The starting design was a 64-residue minibinder with three helices, modelled against a bacterial blue (type 1) copper domain-containing protein.

Target: MIMKKRSLLFGLSLMTAVSPVSLLAGPGHDEHSEGFFTRIKNAVFESYGEQLPFGRVGKSSEASKKVAIELNDQFRFSPEVIPVAVGETLQLDFKNTGQMRHEWVIGTPFEISEHLELMRRFPDMEHDEPHNVHVDPGQSRTLVWQFNREGRFEYACLLPGHYEAGMRGFAEVK

Starting design: MLTVDELFEIYKEAYEELKKKYSPLRAIFKAALAIMRLEKAQGFSEEEIDELTEKVKEYLEKNR

Folding the sequences together gives this model.
């Protein structure tokens, strides 16, 4: 009855970080409609996975090249367009050359618009997602990303006012 | 039809459940996205959205 762990299953378990605590707690829910709670849980939980519509976290050992990305206080990324061959894994090396905090968030244009709306409503809300990078003044950060979906994906700084000032660009994945 | 108060309760419940699986920062963001999508699907007025926004802000400040 104890399932033997395989390398793949073991790695997947570590990547998902799904705790068996939920199974051990298995008690029923409150007076709330189980339909509401279950629907919210399933919608958020089932869409969780590591594969996103614009790619996934990549392994540095699989990176085909490195791309330097500057973030600056003119509210610009350099470059503003990154051409990518579909299936490529890139190491993205961020450098904030300014004195303001900046970020790099990638998504479909629709997902970026949702994030932007949330940041306008909740300007102090942190977003700690695998496709987000915060870069403090003078800081360097790295993100390894596999662009395994074709498309034109937007990247942006969604700190209040920065997107509107033009701090955005695109990864064109063909 | 969900009221603002009912949707706020759903936000709090979603956050508590998501914390079982994700870091607190990820749970906060995911719960906010889910609520925003429900607001749009139900056609919340701007006034209802503003009211819910203030409830969520207050909640997050109290539970930092």
């Amino acid at each position: 009855m104890i399932m033997k762990k395989r390398s793949l299953l073991f790695g997947l378990s570590l990547m998902t970080a799904v705790s068996p605590v939920s199974l051990l707690a298995g008690p029923g829910h409150d007076e709330h409609s189980e339909g509401f709670f279950t629907r919210i849980k399933n919608a958020v939980f089932e869409s969780y996975g590591e594969q996103l519509p614009f790619g996934r976290v990549g392994k540095s050992s699989e990176a085909s090249k490195k791309v330097a990305i500057e973030l600056n206080d003119q509210f610009r990324f350099s470059p503003e367009v990154i051409p990518v061959a579909v299936g490529e894994t890139l190491q993205l090396d961020f450098k904030n050359t300014g004195q303001m905090r900046h970020e790099w968030v990638i998504g479909t244009p629709f997902e970026i618009s949702e994030h932007l709306e949330l940041m306008r409503r909740f300007p102090d809300m942190e977003h700690d997602e695998p496709h987000n990078v915060h870069v403090d003044p003078g800081q360097s950060r790295t993100l390894v990303w596999q662009f395994n979906r074709e498309g034109r994906f937007e990247y942006a700084c969604l700190l209040p006012g920065h997107y509107e000032a033009g701090m955005r660009g695109f990864a064109e994945v063909k | 039809m969900l009221t603002v108060d009912e949707l706020f309760e759903i936000y709090k419940e979603a956050y508590e459940e998501l914390k079982k699986k994700y870091s607190p920062l990820r749970a906060i963001f995911k719960a906010a996205l889910a609520i925003m999508r429900l607001e749009k699907a139900q056609g919340f007025s701007e006034e209802e959205i503003d009211e819910l926004t203030e409830k969520v802000k207050e909640y997050l400040e109290k539970n930092r």

Helix 2 of the binder made most of the contacts. Its F29, A32, L33 and M36 gathered around the target's L118, while L25 and I28 lay against a target loop, near M125, E126 and D128. Salt bridges bordered this nonpolar center, joining the binder's R26, R37, E39 and K40 to the target's E129, E114, R121 and E117, respectively. From helix 3, the binder's T53, V56 and K57 covered the target's F122.

Each mutant was built from the best design so far, called the baseline, and compared with it. All structures and binding effects here come from computation, not from experiment.

## Mutant 1: E17Y and Y22M

With E17Y in helix 1 and Y22M in the following loop, the binder scored about level with the baseline. Neither position had touched the target steadily before. In a shifted pose, Y17 met the target's F45 and M22 met its Y48. Such side chains suit aromatic partners, but the added contacts brought no clear gain, and neither change was kept.

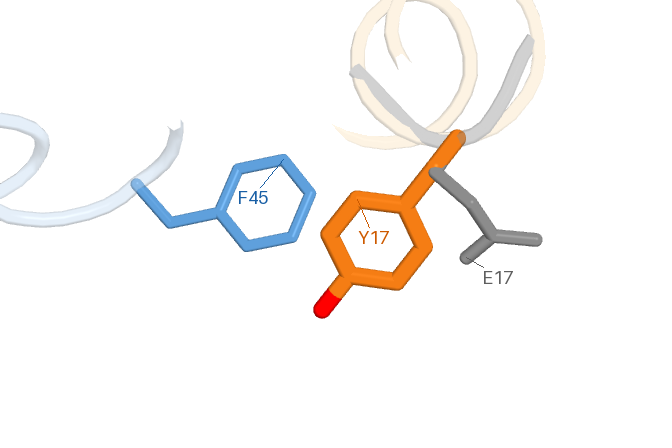
E17Y beside the target's F45, with the old side chain in gray, the new one in orange and target residues in blue. These views use one predicted model apiece and draw its polar contacts as dashes; some don't hold up in repeat predictions, and the text doesn't count them.

## Mutant 2: A32K and M36R

A32K and M36R, both in helix 2, gave a far lower predicted affinity. The binder's A32 had rested on the target's L118 and M125, and M36 on its E114, E117 and L118. The mutant could not be placed with confidence. Although glutamates lay nearby, two charges crowding a leucine may have cost more than any salt bridge could repay.

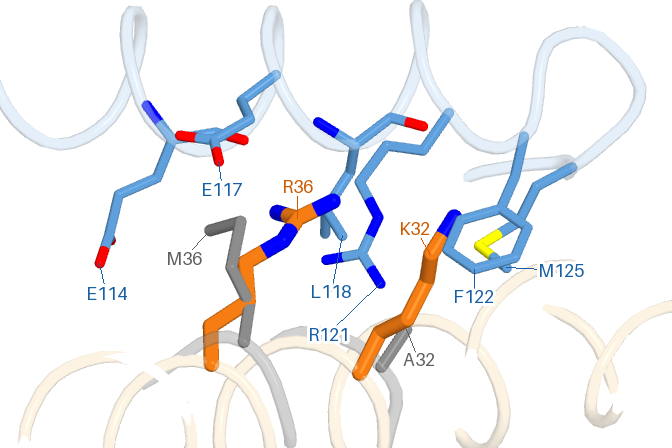
M36R and A32K overlaid on the baseline pose, near the target's E114, E117, L118 and M125.

## Mutant 3: F29Y and M36E

The mutant carrying F29Y and M36E scored far below the baseline. The binder's F29 had lain among the target's H115, L118, H127 and E129, and no reliable pose remained. Tyrosine adds a hydroxyl that needs room and a partner, while glutamate at 36 would face the target's acidic E114 and E117. Either could have been responsible.

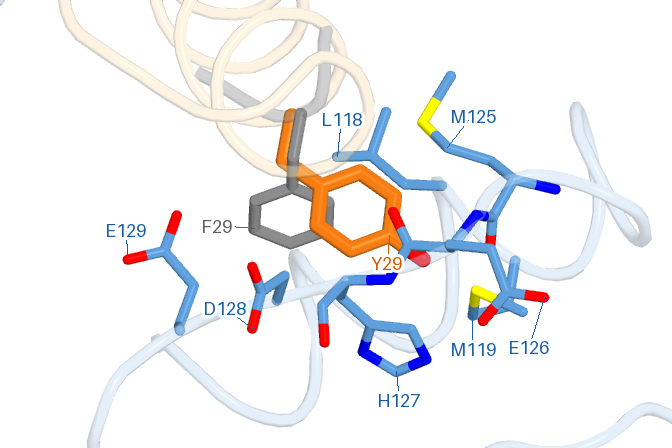
F29Y overlaid on the baseline pose, among the target's L118, M125, H127 and E129.

## Mutant 4: E17M and R26D

Predicted affinity was far lower with E17M and R26D. The binder's E17 had no stable contact to lose, but R26 had leaned on the target's D128 and formed a salt bridge with its E129. Aspartate would put a negative charge beside both acids, a plausible reason why the model found no convincing pose.

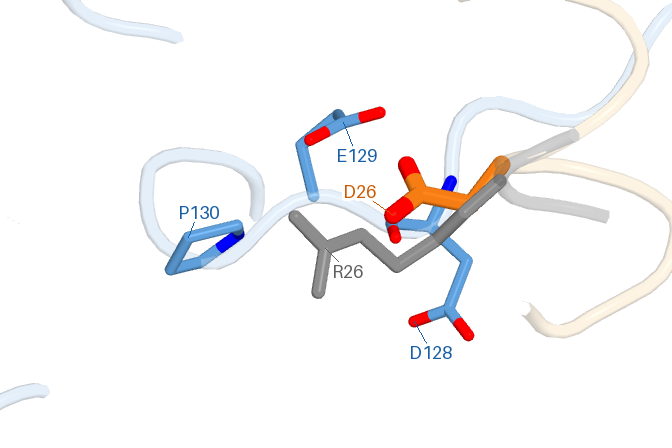
R26D overlaid on the baseline pose, next to the target's D128, E129 and P130.

## Mutant 5: E17A and M36Q

Combining E17A with M36Q made a binder far inferior by the score. Its placement was too uncertain to read new contacts from. Glutamine is about as long as methionine, but its polar amide is a poorer partner for the target's L118. That seems the likelier cause, though alanine at the binder's position 17 was not tested separately.

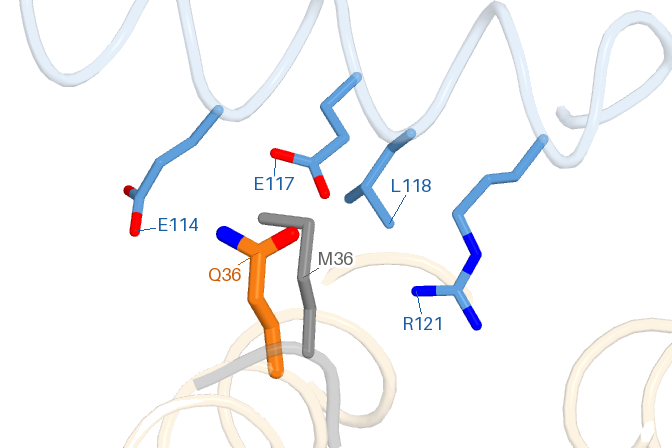
M36Q overlaid on the baseline pose, facing the target's E114, E117, L118 and R121.

## Mutant 6: I28M and L33E

I28M and L33E together scored far below the baseline. The binder's I28 had touched the target's M125, and L33 its E114 and L118; the mutant had no dependable pose. Methionine keeps position 28 nonpolar, so suspicion falls mainly on glutamate at 33, which would bring a charge against leucine and beside another acid.

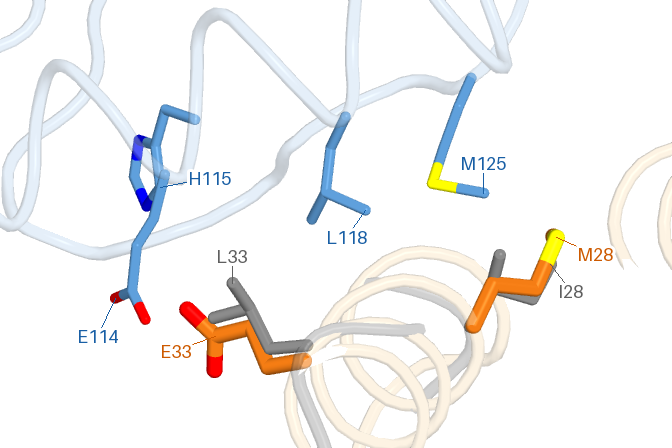
L33E and I28M overlaid on the baseline pose, with the target's E114, L118 and M125.

## Mutant 7: I10Y and L38R

With I10Y in helix 1 and L38R in helix 2, predicted affinity was far lower. Neither original residue had held a steady contact with the target, yet the mutant lacked a confident pose. The contacts do not explain this, although replacing two aliphatic residues might have disturbed the packing of the binder's own helices.

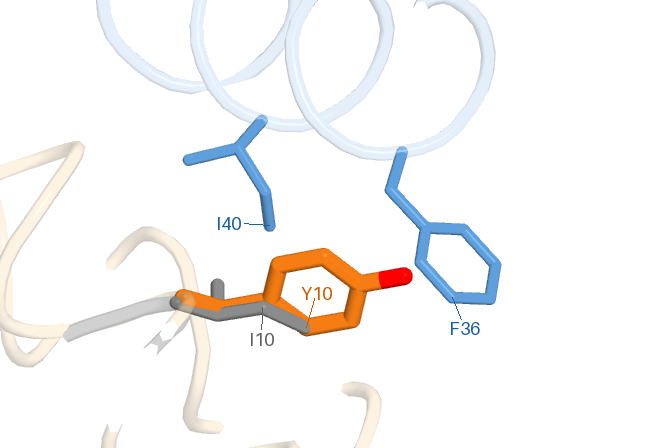
I10Y overlaid on the baseline pose, near the target's F36 and I40.

## Mutant 8: L18F and L25F

The changes L18F and L25F left predicted affinity about the same. The binder's position 18, in helix 1, made no regular target contact with either side chain. At 25, leucine had touched the target's E126 and D128, whereas phenylalanine touched only E126 in a shifted pose. A ring seemed to offer little on this acidic loop, and the baseline stood.

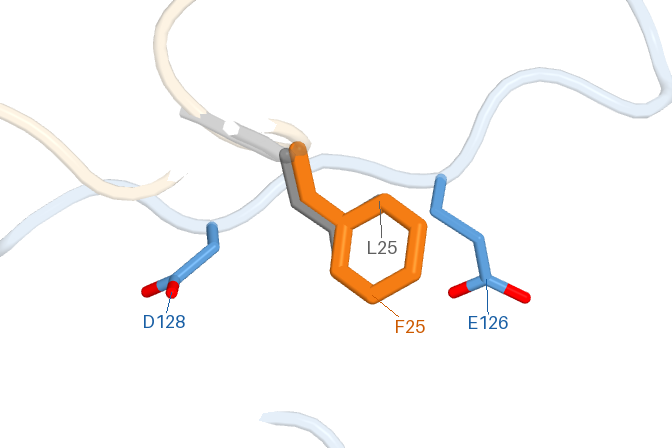
L25F beside the target's E126 and D128, with the old binder overlaid on the new pose.

## Mutant 9: K21R and E39D

The K21R and E39D mutant was far inferior by the score. Both changes preserved charge, yet no trustworthy pose emerged. The binder's K21, in helix 1, had no lasting target contact, while E39 in helix 2 had formed a salt bridge with the target's R121. Aspartate is one carbon shorter and may have fallen short of that partner.

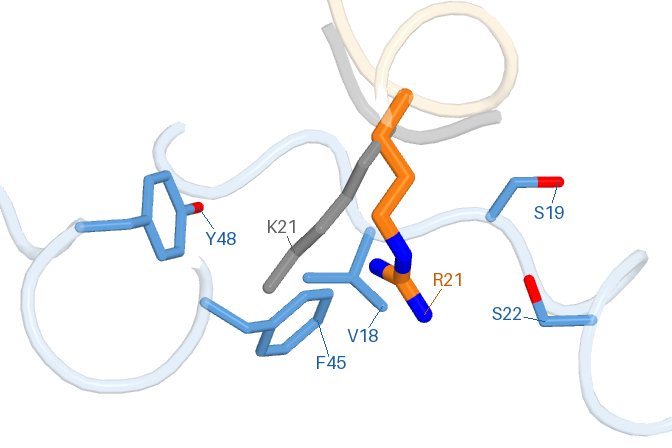
K21R overlaid on the baseline pose, near the target's F45 and Y48.

## Mutant 10: P24S and K30R

P24S and K30R, both in helix 2, scored above the baseline. The binder's K30 had only grazed the target's E129, but R30 lay against it and formed a salt bridge, helped perhaps by arginine's reach and broad charged end. Position 24 had no steady target contact before or after.

The pose shifted, and the binder's R26 traded its salt bridge with the target's E129 for one with D128, also hydrogen bonding to that residue's backbone. The binder's S23 gained a hydrogen bond to D128 too. Removing the rigid proline may have helped this rearrangement, but the two changes cannot be separated. Both entered the baseline.

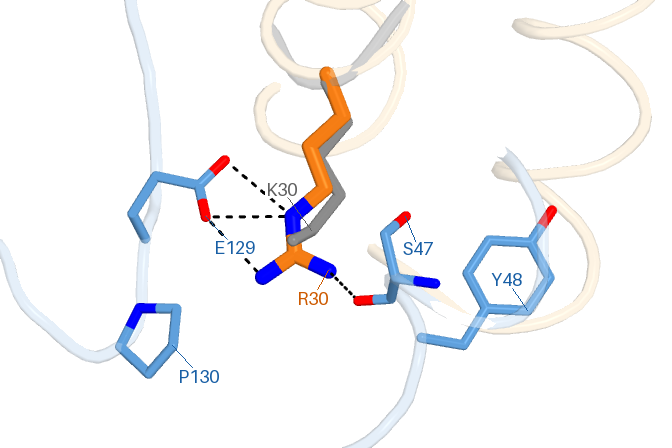
K30R near the target's Y48, E129 and P130, with the old binder overlaid on the new pose.

## Mutant 11: L25I and L33E

Predicted affinity fell far below the new baseline with L25I and L33E. The binder's L25 had been touching the target's E126 and H127, and L33 its E114 and L118. As in mutant 6, the pose was unreliable. Two such results with different companion changes suggest that glutamate fits poorly at 33.

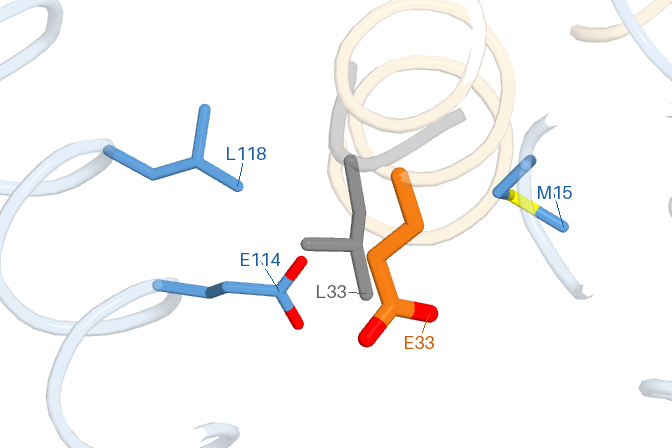
L33E overlaid on the baseline pose, beside the target's M15, E114 and L118.

## Mutant 12: A32L and A34Y

A32L and A34Y in helix 2 produced a binder superior by the score. Alanine at 32 had touched the target's L118 and M125; leucine contacted L118 and F122, plausibly filling that nonpolar space better. Position 34 went from no steady contact to a tyrosine resting on the target's L12.

As the pose moved, the binder's R30 gained a salt bridge with the target's E50, and I28 lost the target's M125. Either larger side chain could have contributed to the gain, and both were carried forward.

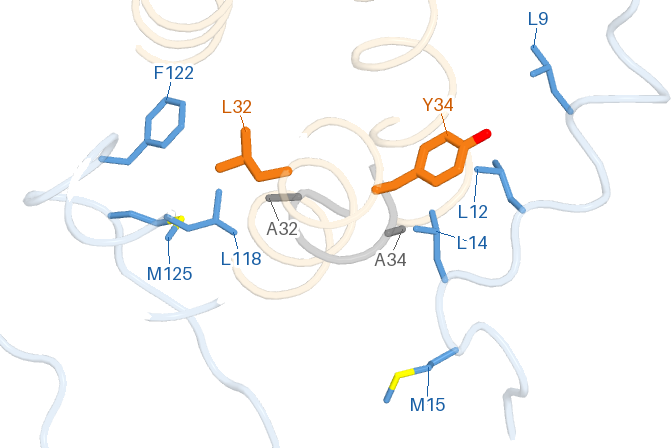
A32L and A34Y with the target's L12, L118, F122 and M125.

## Mutant 13: R26G and M36F

The pair R26G and M36F scored far below the baseline. Phenylalanine at 36 kept methionine's target partners, E114, E117 and L118. Glycine at 26, however, only brushed the target's D128 and E129, giving up arginine's salt bridge and hydrogen bonds.

The shifted binder gained contacts with the target's F45, M125 and I40 but lost salt bridges to its E50 and E117. Removing R26 looks the more damaging change, especially as glycine also tends to weaken helices.

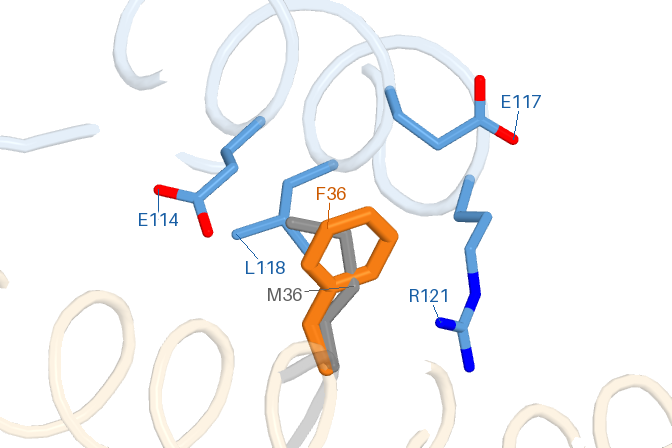
M36F facing the target's E114, E117 and L118, with the old binder overlaid on the new pose.

## Mutant 14: E17L and F29L

E17L with F29L gave a far lower predicted affinity. The binder's position 17 still had no steady contact. F29 had spanned the target's H115, L118, M125, H127 and E129, whereas leucine reached only L118 and E129. The pose shifted, and links to the target's E50, E114 and R121 backbone were lost too. Nonpolar character alone apparently could not replace the broad, flat ring.

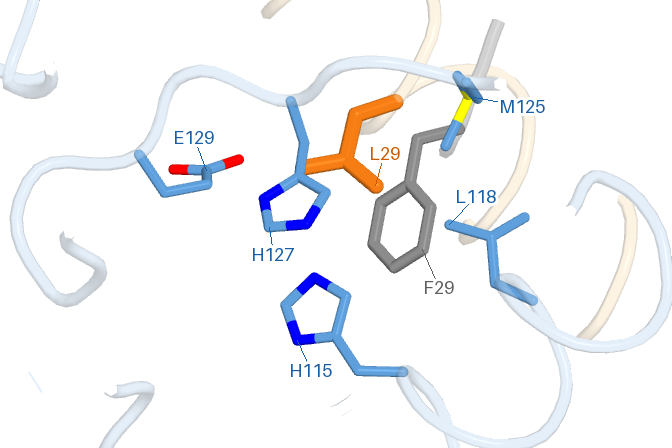
F29L among the target's H115, L118, M125, H127 and E129.

## Mutant 15: F29L and R30Q

A binder with F29L and R30Q was far inferior by the score. It could not be positioned reliably. Besides losing the ring at 29, it lacked the positive charge with which R30 had paired with the target's E50 and E129. Neutral glutamine cannot form those salt bridges, so two neighboring anchors were probably weakened at once.

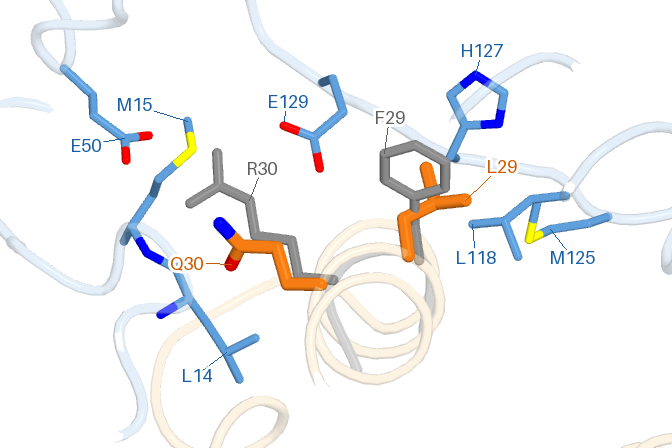
F29L and R30Q overlaid on the baseline pose, near the target's E50, L118, H127 and E129.

## Mutant 16: L33A and M36K

When L33A was paired with M36K, the mutant scored far below the baseline. Both original side chains had covered the target's L118, and without them the pose was uncertain. Alanine would leave a gap there, while lysine would bring a charge close. As with arginine in mutant 2, the nearby target glutamates did not seem to compensate.

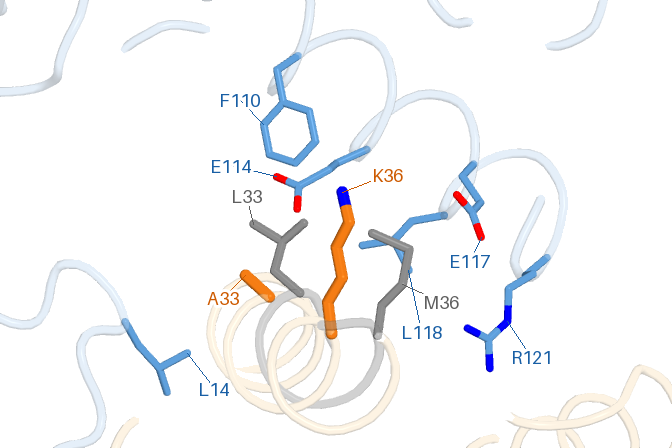
M36K and L33A overlaid on the baseline pose, around the target's E114, E117 and L118.

## Mutant 17: L25K and M36Y

Predicted affinity was higher with L25K and M36Y. Lysine at 25 kept leucine's contact with the target's E126 but not H127; its charge suits that acidic loop, though no salt bridge appeared. Tyrosine at 36 retained the target's E114, E117 and L118, offering a ring for the leucine and a hydroxyl compatible with polar surroundings.

In the shifted pose, the binder's L18, Y34 and R37 gained packing against the target's F45, I40 and E114, respectively, while salt bridges to its E50 and E117 were lost. Several of these shifts had also occurred in mutant 13, so they alone do not explain the gain. Both changes joined the baseline.

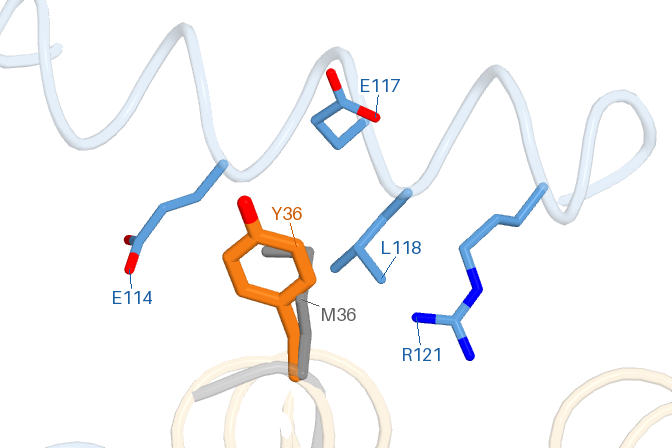
M36Y against the target's E114, E117 and L118, with the old binder overlaid on the new pose.

## Mutant 18: L18M and F29N

The L18M and F29N mutant scored below the baseline. Methionine at 18 preserved the contact with the target's F45. Asparagine at 29 kept the target's M125 and hydrogen bonded to its E126 backbone, but gave up H115, L118 and E129. The binder's R26 gained a salt bridge to the target's E129, while R37 lost its packing on E114. The new polar links apparently made up only part of what the ring had supplied.

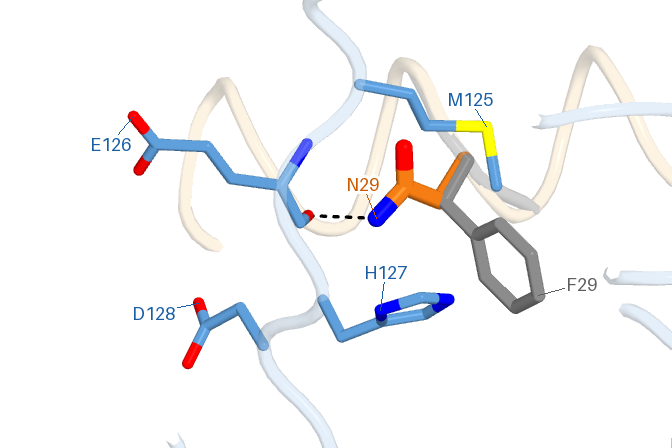
F29N near the target's M125, E126 and H127, with the old binder overlaid on the new pose.

## Mutant 19: L38A and G43M

L38A and G43M left the binder inferior by the score. Its L38 had by now been resting against the target's F37, whereas alanine only skimmed the target's I40 in a shifted pose. The binder's loop position 43 had no steady contact as either residue. Lost nonpolar packing could explain the drop, as could strain from replacing a loop glycine. Neither change was kept.

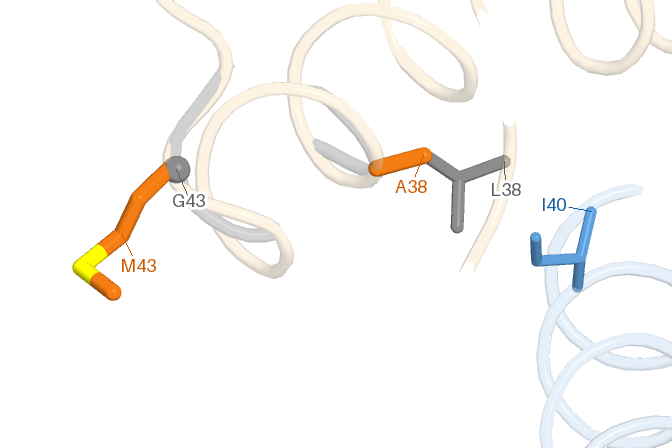
L38A near the target's I40, with the old binder overlaid on the new pose.

## The resulting design

Mutant 17 was the best design overall, carrying P24S, L25K, K30R, A32L, A34Y and M36Y, all in helix 2. It scored far above the starting design, and its interface was modelled with confidence.

Final design: MLTVDELFEIYKEAYEELKKKYSSKRAIFRALLYIYRLEKAQGFSEEEIDELTEKVKEYLEKNR

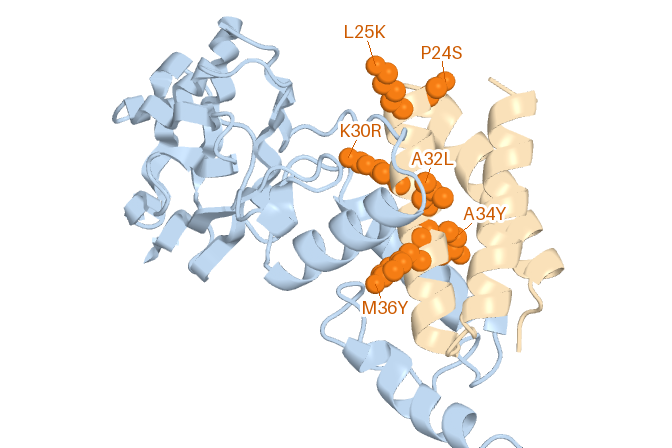
The whole final complex, with the target in pale blue, the binder in pale orange and side chains that differ from the start as orange spheres.

## What this target wants from a binder

Because changes came in pairs, the preferences of single positions remain inferences. The predictions favor a nonpolar center around the target's L118, with phenylalanine at binder position 29, leucines at 32 and 33, and a large side chain with ample nonpolar surface, such as tyrosine, at 36. The binder's L32, T53, V56 and K57 cover the adjacent target F122.

Along the target's acidic loop, they favor positive charge: binder R26 for D128, R30 for E129, and possibly K25 beside E126, with S23 adding a hydrogen bond. Salt bridges from the binder's R37 to the target's E114, and from E39 to R121, border the center.

The final model also uses a second patch on the target. The binder's Y34 rests on its I40, K41 and V44, L38 on its F37, and L18 on its F45, while the binder's E17 pairs with the target's K41. Bulky side chains at 34 and 38 appear to suit this surface.

The predictions argue against charges at binder positions 32, 33 and 36, glutamine at 36, and smaller side chains at 29, 33 or 38. They also disfavor removing the positive charge at 26 or 30 and shortening E39. Extra contacts alone were not enough: the best-scoring designs kept the target's L118 covered while matching the charges around it.